Researcher: The target is a DUF6950 family protein from an unclassified Devosia, possibly just one domain of it.

Target sequence: MSDLVTQHLRRWATTDFIWGETDCLMVLADYVLDRLGVDGAAHLRGRYRDRESCVALTGLDKGHEPVVAACCEIAGLARTIAPIRGDIGVLRLRKLEFGGLCLGDRWAAKTLDGLMMFDRPEIVAAWAVRG

Starting binder: DFSDLFSGKIPGVEFIPNIDSPEKAKAKIERWVKGFEEEGLAPKLVAKLKELLANDELIKSLSIEQLRAVGRRAMSADYEVLLAQQ

The predicted pose of the binder on its target:
């Protein structure tokens, strides 16, 4: 029986990217919902259907951290400076930001074309997902 | 000769393309080719990808792992484009 992180990672790798349903933010929210029973993204889920409507609704083009932080606050997640496997966060590579799931040594993000795993991303912010 | 399409890597990043069929592979490659052409990027890669797209028999004969390798090759070039467009 694989752990929940692995189960979600496999799902991210094999499912399409659909704005407002299975995009980089929604898949993190799905994981938190699955693990803790709380949907921090209920106010966004299904409310946009492409990049343009996502940006218009969320301001995601101005940075991922405010959007993710608001969802984490709704879900009651505490910030952490020492993330472990199963925690979530906002990663930075150069000037790009990504919502990510901590795998332990690496971090994963769901992208338009598949699953990306980063060896040593800069961590902008992280939240504990414990339970 | 298409062998150079199977060897792309992105330093510090592992990429698993969402490709589980020749049809998905073709659709994704078409989208990457369009993006590269619009930006005027990677003309030799674009030419090779177009050659592959024109050969349905070859695409259908490739394993899913080989098709994913083509995706990794395209993403290694596209990675720089994405960084410039964020």
């Amino acid at each position: 029986m694989s752990d929940l992180v692995t189960q979600h990672l496999r799902r991210w790798a094999t499912t399409d990217f659909i704005w407002g349903e299975t995009d980089c933010l929604m898949v993190l929210a799905d994981y938190v919902l699955d693990r803790l029973g709380v949907d921090g993204a209920a106010h966004l889920r299904g409310r946009y259907r492409d990049r343009e409507s996502c940006v218009a609704l969320t301001g995601l083009d101005k940075g991922h951290e405010p959007v993710v932080a608001a969802c984490c606050e709704i879900a009651g997640l505490a910030r952490t400076i020492a993330p472990i496997r199963g925690d979530i966060g906002v990663l930075r590579l150069r000037k790009l930001e990504f919502g990510g799931l901590c795998l332990g040594d690496r971090w994963a993000a769901k992208t338009l074309d598949g699953l990306m795993m980063f060896d040593r991303p800069e961590i902008v912010a992280a939240w504990a997902v414990r339970g | 000769d298409f062998s150079d399409l199977f060897s792309g890597k992105i330093p510090g990043v592992e990429f698993i393309p969402n490709i589980d069929s020749p049809e998905k592979a073709k659709a994704k490659i078409e989208r990457w080719v369009k993006g590269f052409e619009e930006e005027g990027l990677a003309p030799k890669l674009v030419a090779k990808l177009k050659e592959l797209l024109a050969n349905d028999e070859l695409i259908k004969s490739l394993s899913i792992e080989q098709l994913r390798a083509v995706g990794r090759r395209a993403m290694s070039a596209d990675y720089e484009v994405l960084l410039a467009q964020q």

All structures and effects on binding here are a model's predictions, presumably reasonable but not measured.

Should the binder carrying Val13Gln and Arg31Val be considered a predicted gain-of-binding variant?

Modeller: No, it is predicted to lose binding. Gln13 lies against the target's Phe118, as valine does. But Arg31, in the binder's first helix, touches target Leu112 and forms a salt bridge with Asp113, and the short, uncharged valine does neither. That loss may outweigh some new packing elsewhere, though the two mutations cannot be separated. The starting design remains the reference.

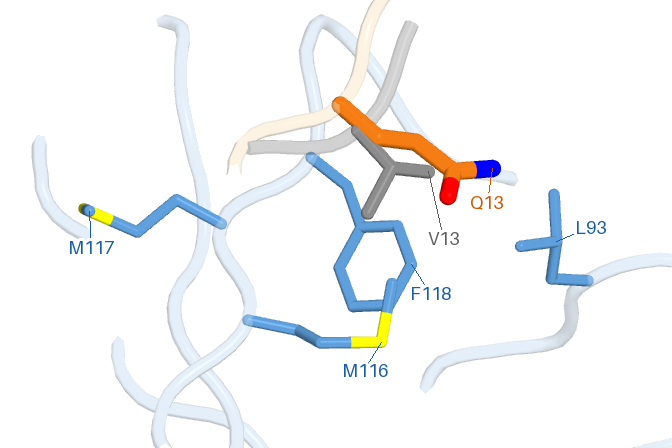
Val13Gln near target Met116 and Phe118, with the old side chain gray, the new one orange and target residues blue. Each close-up shows one of several predicted models, with close polar atoms joined by dashes; some don't hold up in repeat predictions, and the text doesn't count them.

Researcher: For Phe15Gly with Asn18Gln, which way does predicted binding move?

Modeller: Sharply downward. Phe15, on the binder's strand, rests against target Asp113, Gly114 and Met116, while Asn18, in the following loop, hydrogen bonds to target Asp16 and to the backbone of Asp113. The variant sits in a different pose, with Gly15 only grazing target Arg94 and Gln18 making no lasting contact. Glycine removes packing and tends to loosen a strand, but either mutation could be responsible.

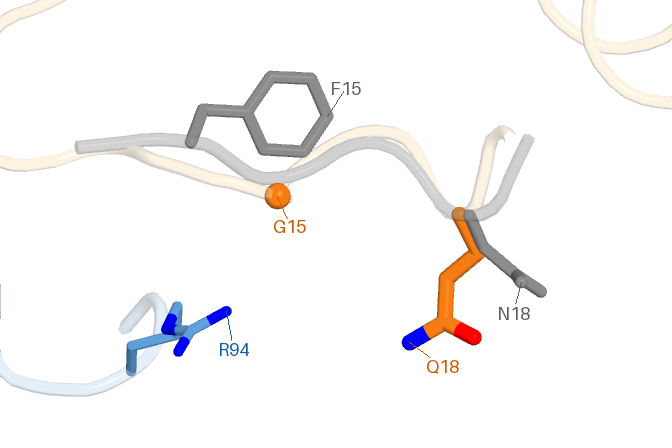
Phe15Gly and Asn18Gln with target Arg94, the old binder laid onto the new pose.

Researcher: Is the Phe15Lys and Gln86Glu variant expected to bind more strongly than the reference?

Modeller: No, far more weakly. Lys15 keeps only the contact with target Met116, and the binder's terminal residue 86 has no stable contact in either form. A charge may be unwelcome beside that methionine, though the glutamate could contribute too.

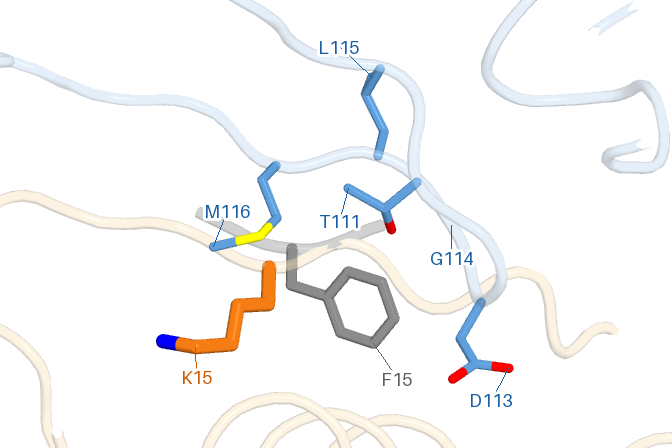
Phe15Lys beside target Asp113, Gly114 and Met116.

Researcher: Tell me plainly whether Asn18Asp with Met75Ile helps or harms predicted binding.

Modeller: It harms it. Asp18 keeps the backbone bond to target Asp113, but the hydrogen bond to target Asp16 gives way to two negative charges close together. Repulsion is the likely cause, since neither residue at binder position 75 holds a contact, but it is not tested alone.

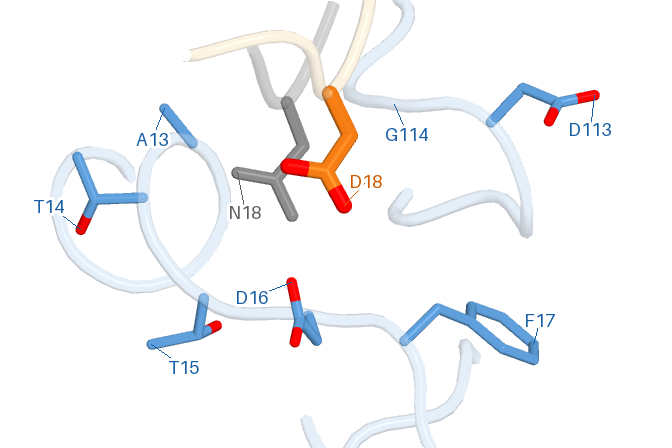
Asn18Asp near target Thr15, Asp16 and Asp113.

Researcher: Does Leu83Ala count as a gain of binding in the model?

Modeller: No, it is predicted to be neutral. Leu83, in the binder's last helix, leans on target Arg94, which alanine hardly reaches. That contact apparently contributes little, and the reference is unchanged.

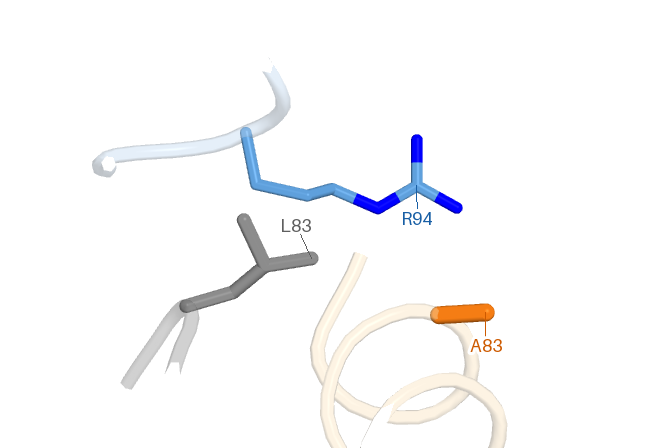
Leu83Ala with target Arg94, the old binder laid onto the new pose.

Researcher: In which direction, if any, does Pro17Arg shift computed binding?

Modeller: Downward. The binder's Pro17 only brushes target Asp113 and Gly114. Arg17 holds no contact, and the pose changes. Proline restricts the backbone, so its value may lie in shaping the strand between Ile16 and Asn18, which both hydrogen bond to the target.

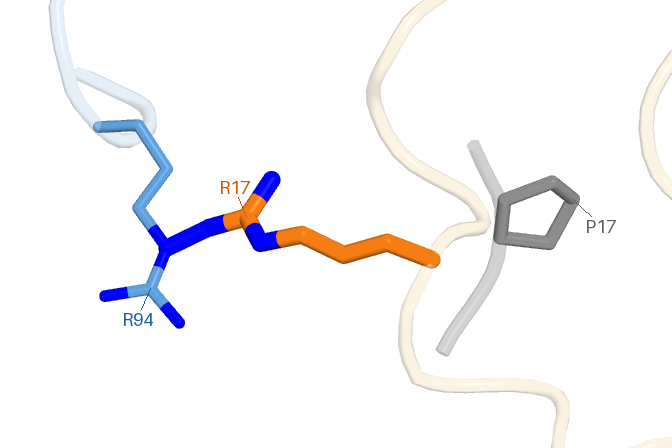
Pro17Arg with target Arg94, the old binder laid onto the new pose.

Researcher: Is Arg31Tyr predicted to be a stronger binder than the reference?

Modeller: No, a weaker one. Tyrosine keeps neither the contact with target Leu112 nor the salt bridge to Asp113, and the binder's neighbouring Trp32 loses its hydrogen bond to that aspartate. This mutation comes alone, and it suggests that bulk cannot replace the positive charge.

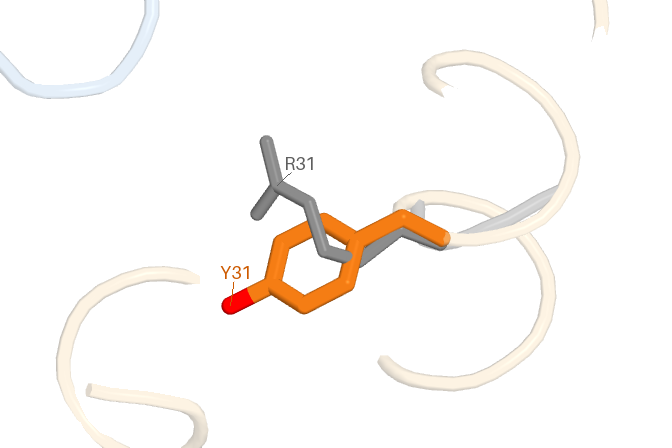
Arg31Tyr, the old binder laid onto the new pose, with no target residue close enough to draw.

Researcher: Is Phe15Tyr with Leu83Arg expected to help or harm binding?

Modeller: To harm it. Tyr15 preserves the phenylalanine's packing and adds a hydrogen bond to the backbone of target Asp113, but the binder's Trp32 loses its own bond to that residue. Arg83 gives up the contact with target Arg94, perhaps through like-charge repulsion. Either mutation could account for the decline.

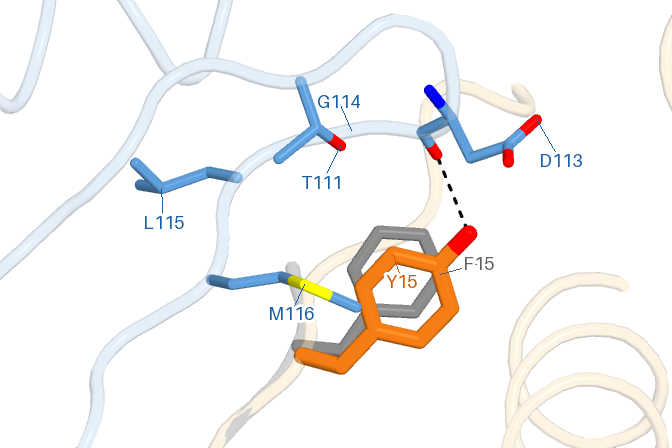
Phe15Tyr beside target Asp113, Gly114 and Met116.

Researcher: Should Phe15Val with Gln86Phe be considered a predicted gain of binding?

Modeller: No, it comes out neutral. Val15 touches only target Met116, while Phe86 finds target Arg94 and the binder's Tyr79 picks up Phe118. These additions may offset the smaller side chain, or valine, which suits strands, may simply be tolerated. Neither mutation is kept.

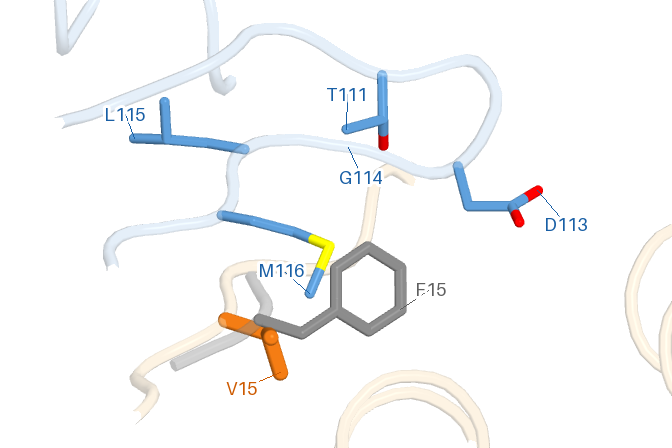
Phe15Val beside target Asp113, Gly114 and Met116.

Researcher: For Lys60Glu, what is the direction of any predicted change?

Modeller: There is essentially none. Position 60, in the binder's third helix, is out of contact with either charge, which probably explains why the reversal goes unnoticed. The starting design is still the reference.

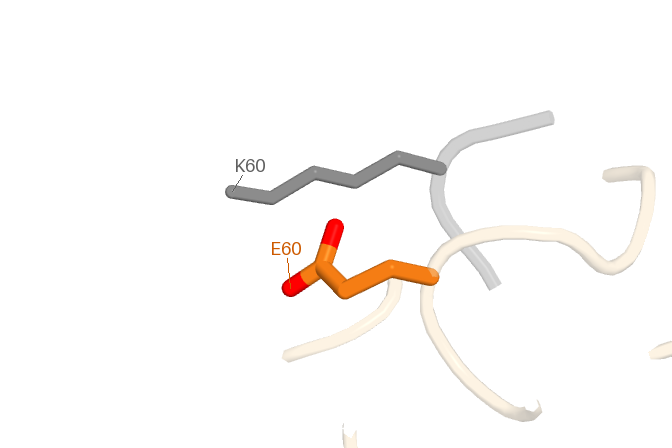
Lys60Glu, with no target residue close enough to draw.

Researcher: Does the model make Glu80Asp a stronger binder than the reference?

Modeller: Yes, it is predicted to be stronger. Glu80, in the binder's last helix, has no stable partner, whereas Asp80 sits against target Arg94 and forms a salt bridge with it. The binder's Met75, Tyr79 and Leu83 also gain contacts, with target Met116, Arg94 and Phe98 respectively. The charge is unchanged, so the shorter side chain may place it better. This variant becomes the reference.

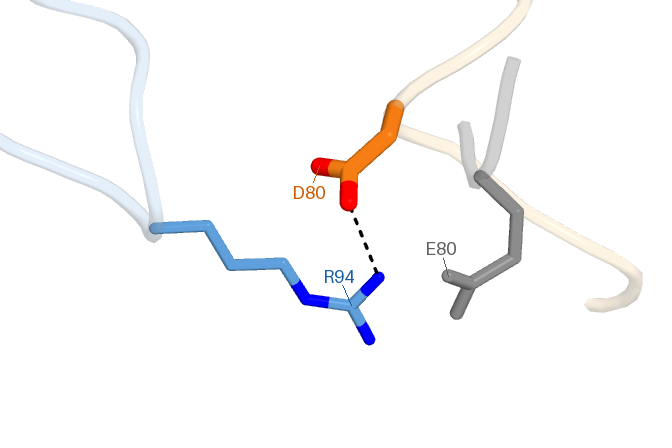
Glu80Asp with target Arg94.

Researcher: Plainly, does Val13Met with Leu83Met help or harm predicted binding?

Modeller: It helps. Met13 keeps valine's contact with target Phe118 and also reaches Met116. Leu83 in this reference touches target Leu96, Phe98 and Met116, and Met83 trades Leu96 for Phe118. The binder's Gln86 also gains hydrogen bonds to target Thr111 and the Asp113 backbone. Long, flexible methionines plausibly fit this hydrophobic patch well, though neither can be credited alone. Both join Asp80 in the new reference.

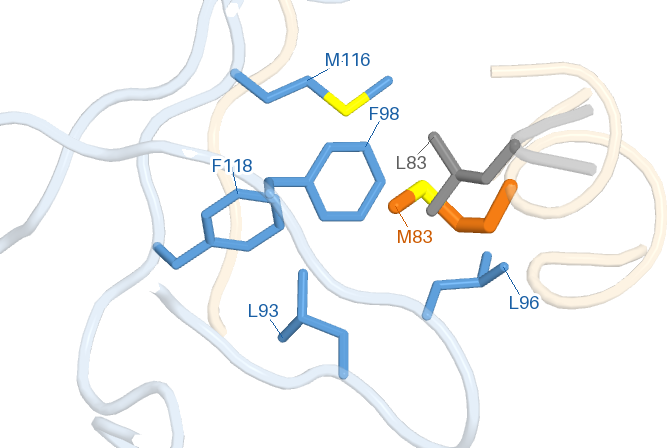
Leu83Met among target Leu96, Phe98, Met116 and Phe118.

Researcher: Is Tyr79Arg a gain-of-binding variant in the predictions?

Modeller: Yes, it is predicted to gain binding. Tyr79, in the binder's last helix, lies against target Arg94, while Arg79 has no lasting contact with the target. The contacts do not explain the improvement. Arg79 is carried forward into the reference.

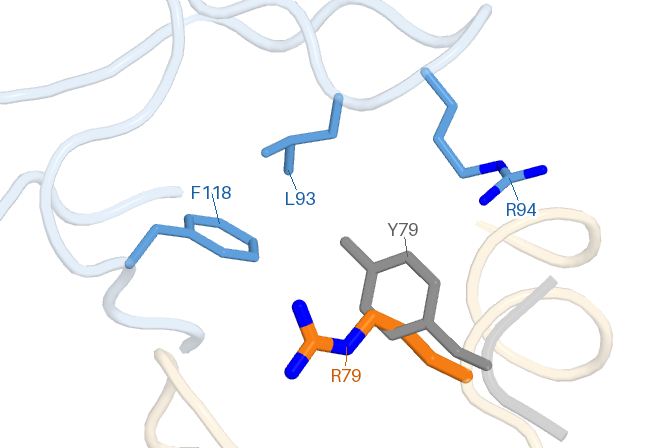
Tyr79Arg near target Leu93, Arg94 and Phe118.

Researcher: Which way does Arg31Ser move expected binding?

Modeller: Steeply downward. The small, neutral serine loses the salt bridge to target Asp113. The binder's Asn18 also loses a hydrogen bond to the backbone of target Thr15, and its Gln86 packs against Leu112 instead of Thr111 and Asp113. Together with the valine and tyrosine variants, this suggests that Arg31 helps secure the binder on that target loop.

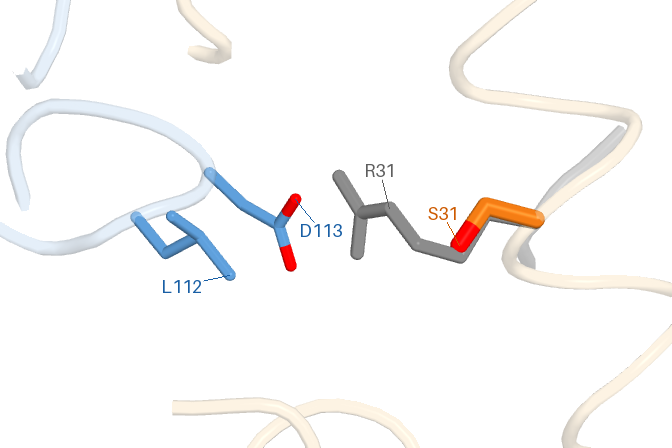
Arg31Ser near target Leu112 and Asp113.

Researcher: Is Arg68Thr with Asp80Pro predicted to bind more strongly than the reference?

Modeller: No, much more weakly. Thr68, in the binder's fourth helix, gives up only a glancing contact with target Ala13. Pro80 loses both the packing and the salt bridge with target Arg94, and proline can disrupt a helix. The binder's Lys28 also lets go of target Leu112 and Asp113. Proline is the likelier cause, though the pair leaves that open.

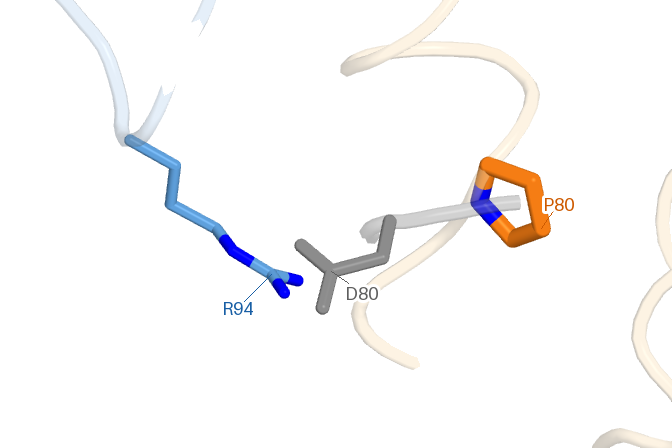
Asp80Pro with target Arg94.

Researcher: Does Phe15Leu help or harm binding in the model?

Modeller: It harms predicted binding severely. Leu15 still touches target Asp113 and Met116 and even adds Gly114, so its own contacts do not explain the drop. Elsewhere, the binder's Asn18 and Gln86 lose hydrogen bonds to target Thr15 and Thr111, and its Lys28 stops packing against Asp113. Side-chain shape at position 15 may influence how these residues settle, so hydrophobicity alone seems insufficient.

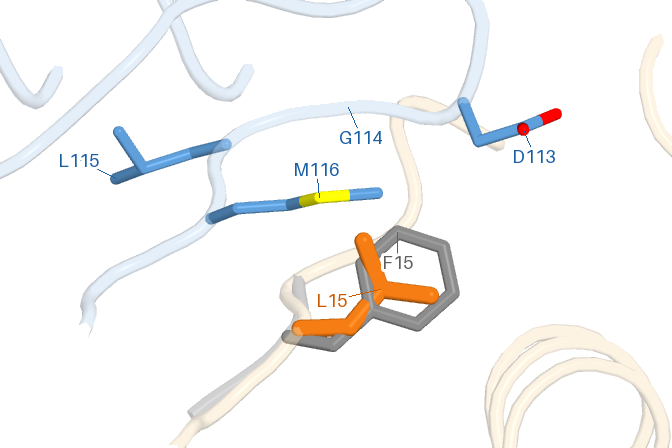
Phe15Leu beside target Asp113, Gly114 and Met116.

Researcher: On the current reference, should Pro17Arg be considered a predicted gain of binding?

Modeller: No, a large loss is predicted. The binder's Pro17 only skims target Ala13, Asp113 and Gly114, yet with arginine the binder cannot be placed with confidence, so no new contacts can be trusted. As before, a structural role for the proline would fit.

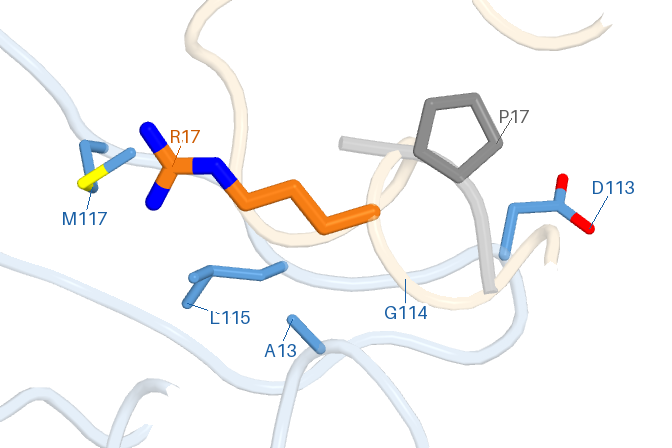
Pro17Arg near target Ala13, Asp113 and Gly114, the variant laid onto the earlier design's pose.

Researcher: For Phe15His with Asp80Glu, in which direction does computed binding go?

Modeller: Far downward. His15 keeps target Met116 but exchanges Asp113 for Met117, hydrogen bonding to its backbone. Glu80 retains the salt bridge to target Arg94 and also touches Leu93. The pose shifts, the binder's Gly12 loses its backbone bond to target Asp119, and its Met13 leaves Met116 and Phe118. The polar ring may disturb the strand pairing, but Glu80 also undoes an earlier gain, so the cause is uncertain.

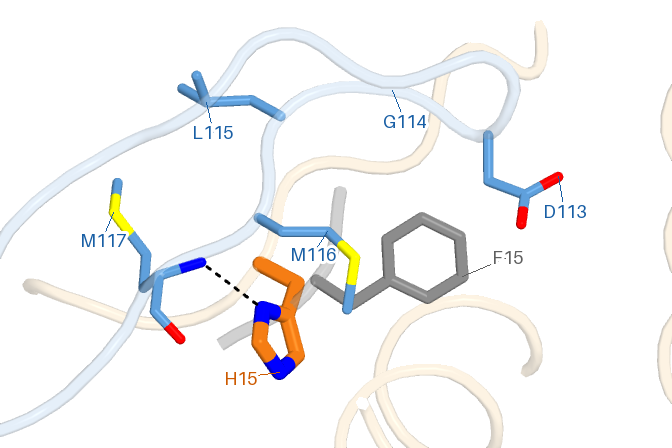
Phe15His beside target Asp113, Met116 and Met117.

Researcher: Which design is best overall?

Modeller: The one combining Val13Met, Tyr79Arg, Glu80Asp and Leu83Met. It is predicted to bind far better than the start, with a confidently modelled interface.

Final binder: DFSDLFSGKIPGMEFIPNIDSPEKAKAKIERWVKGFEEEGLAPKLVAKLKELLANDELIKSLSIEQLRAVGRRAMSADRDVLMAQQ

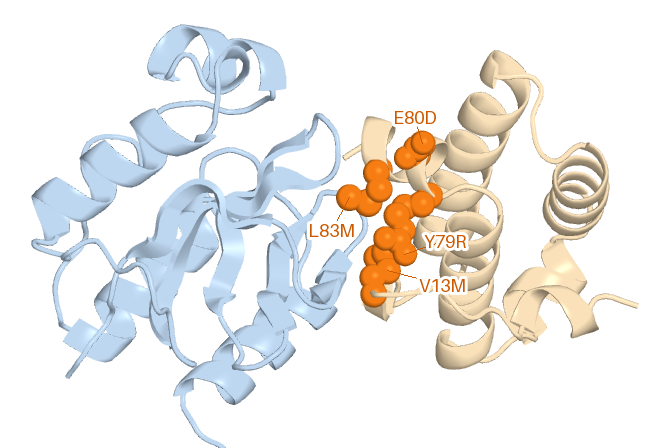
The whole final complex, with the target pale blue, the binder pale orange and the side chains that differ from the start as orange spheres.

Researcher: What does this target want from a binder?

Modeller: The predictions favor a strand paired with the target's own. The binder's Gly12, Glu14, Ile16 and Asn18 make backbone hydrogen bonds to target Asp119, Met117, Leu115 and Asp113 respectively. Glu14 adds a salt bridge to target Arg106, and Ile16 gives hydrophobic packing against Leu115 and Met117. Along this stretch, phenylalanine is the safest choice at binder position 15, with valine tolerated in one pairing, while proline is favored at 17 and neutral asparagine at 18.

They also favor positive charges and hydrogen bond donors facing the target's acidic loops. The binder's Lys28, Arg31, Trp32 and Gln86 gather around target Asp113, and its Lys24 pairs with target Asp16. Of these, only Arg31 is changed on its own, and both such replacements weaken predicted binding.

The target's Phe98, Met116 and Phe118 appear to suit flexible hydrophobic side chains, supplied by the binder's Met13, Met75 and Met83, and target Arg94 is best met by aspartate at binder position 80. Arginine is preferred to tyrosine at binder position 79, for no evident reason.

The predictions argue against removing the binder's charge at 31, replacing its Pro17 with arginine, or putting leucine at 15. Less certainly, since these come in pairs, they disfavor glycine or polar residues at 15, proline at 80, and a negative charge at 18 beside the target's Asp16.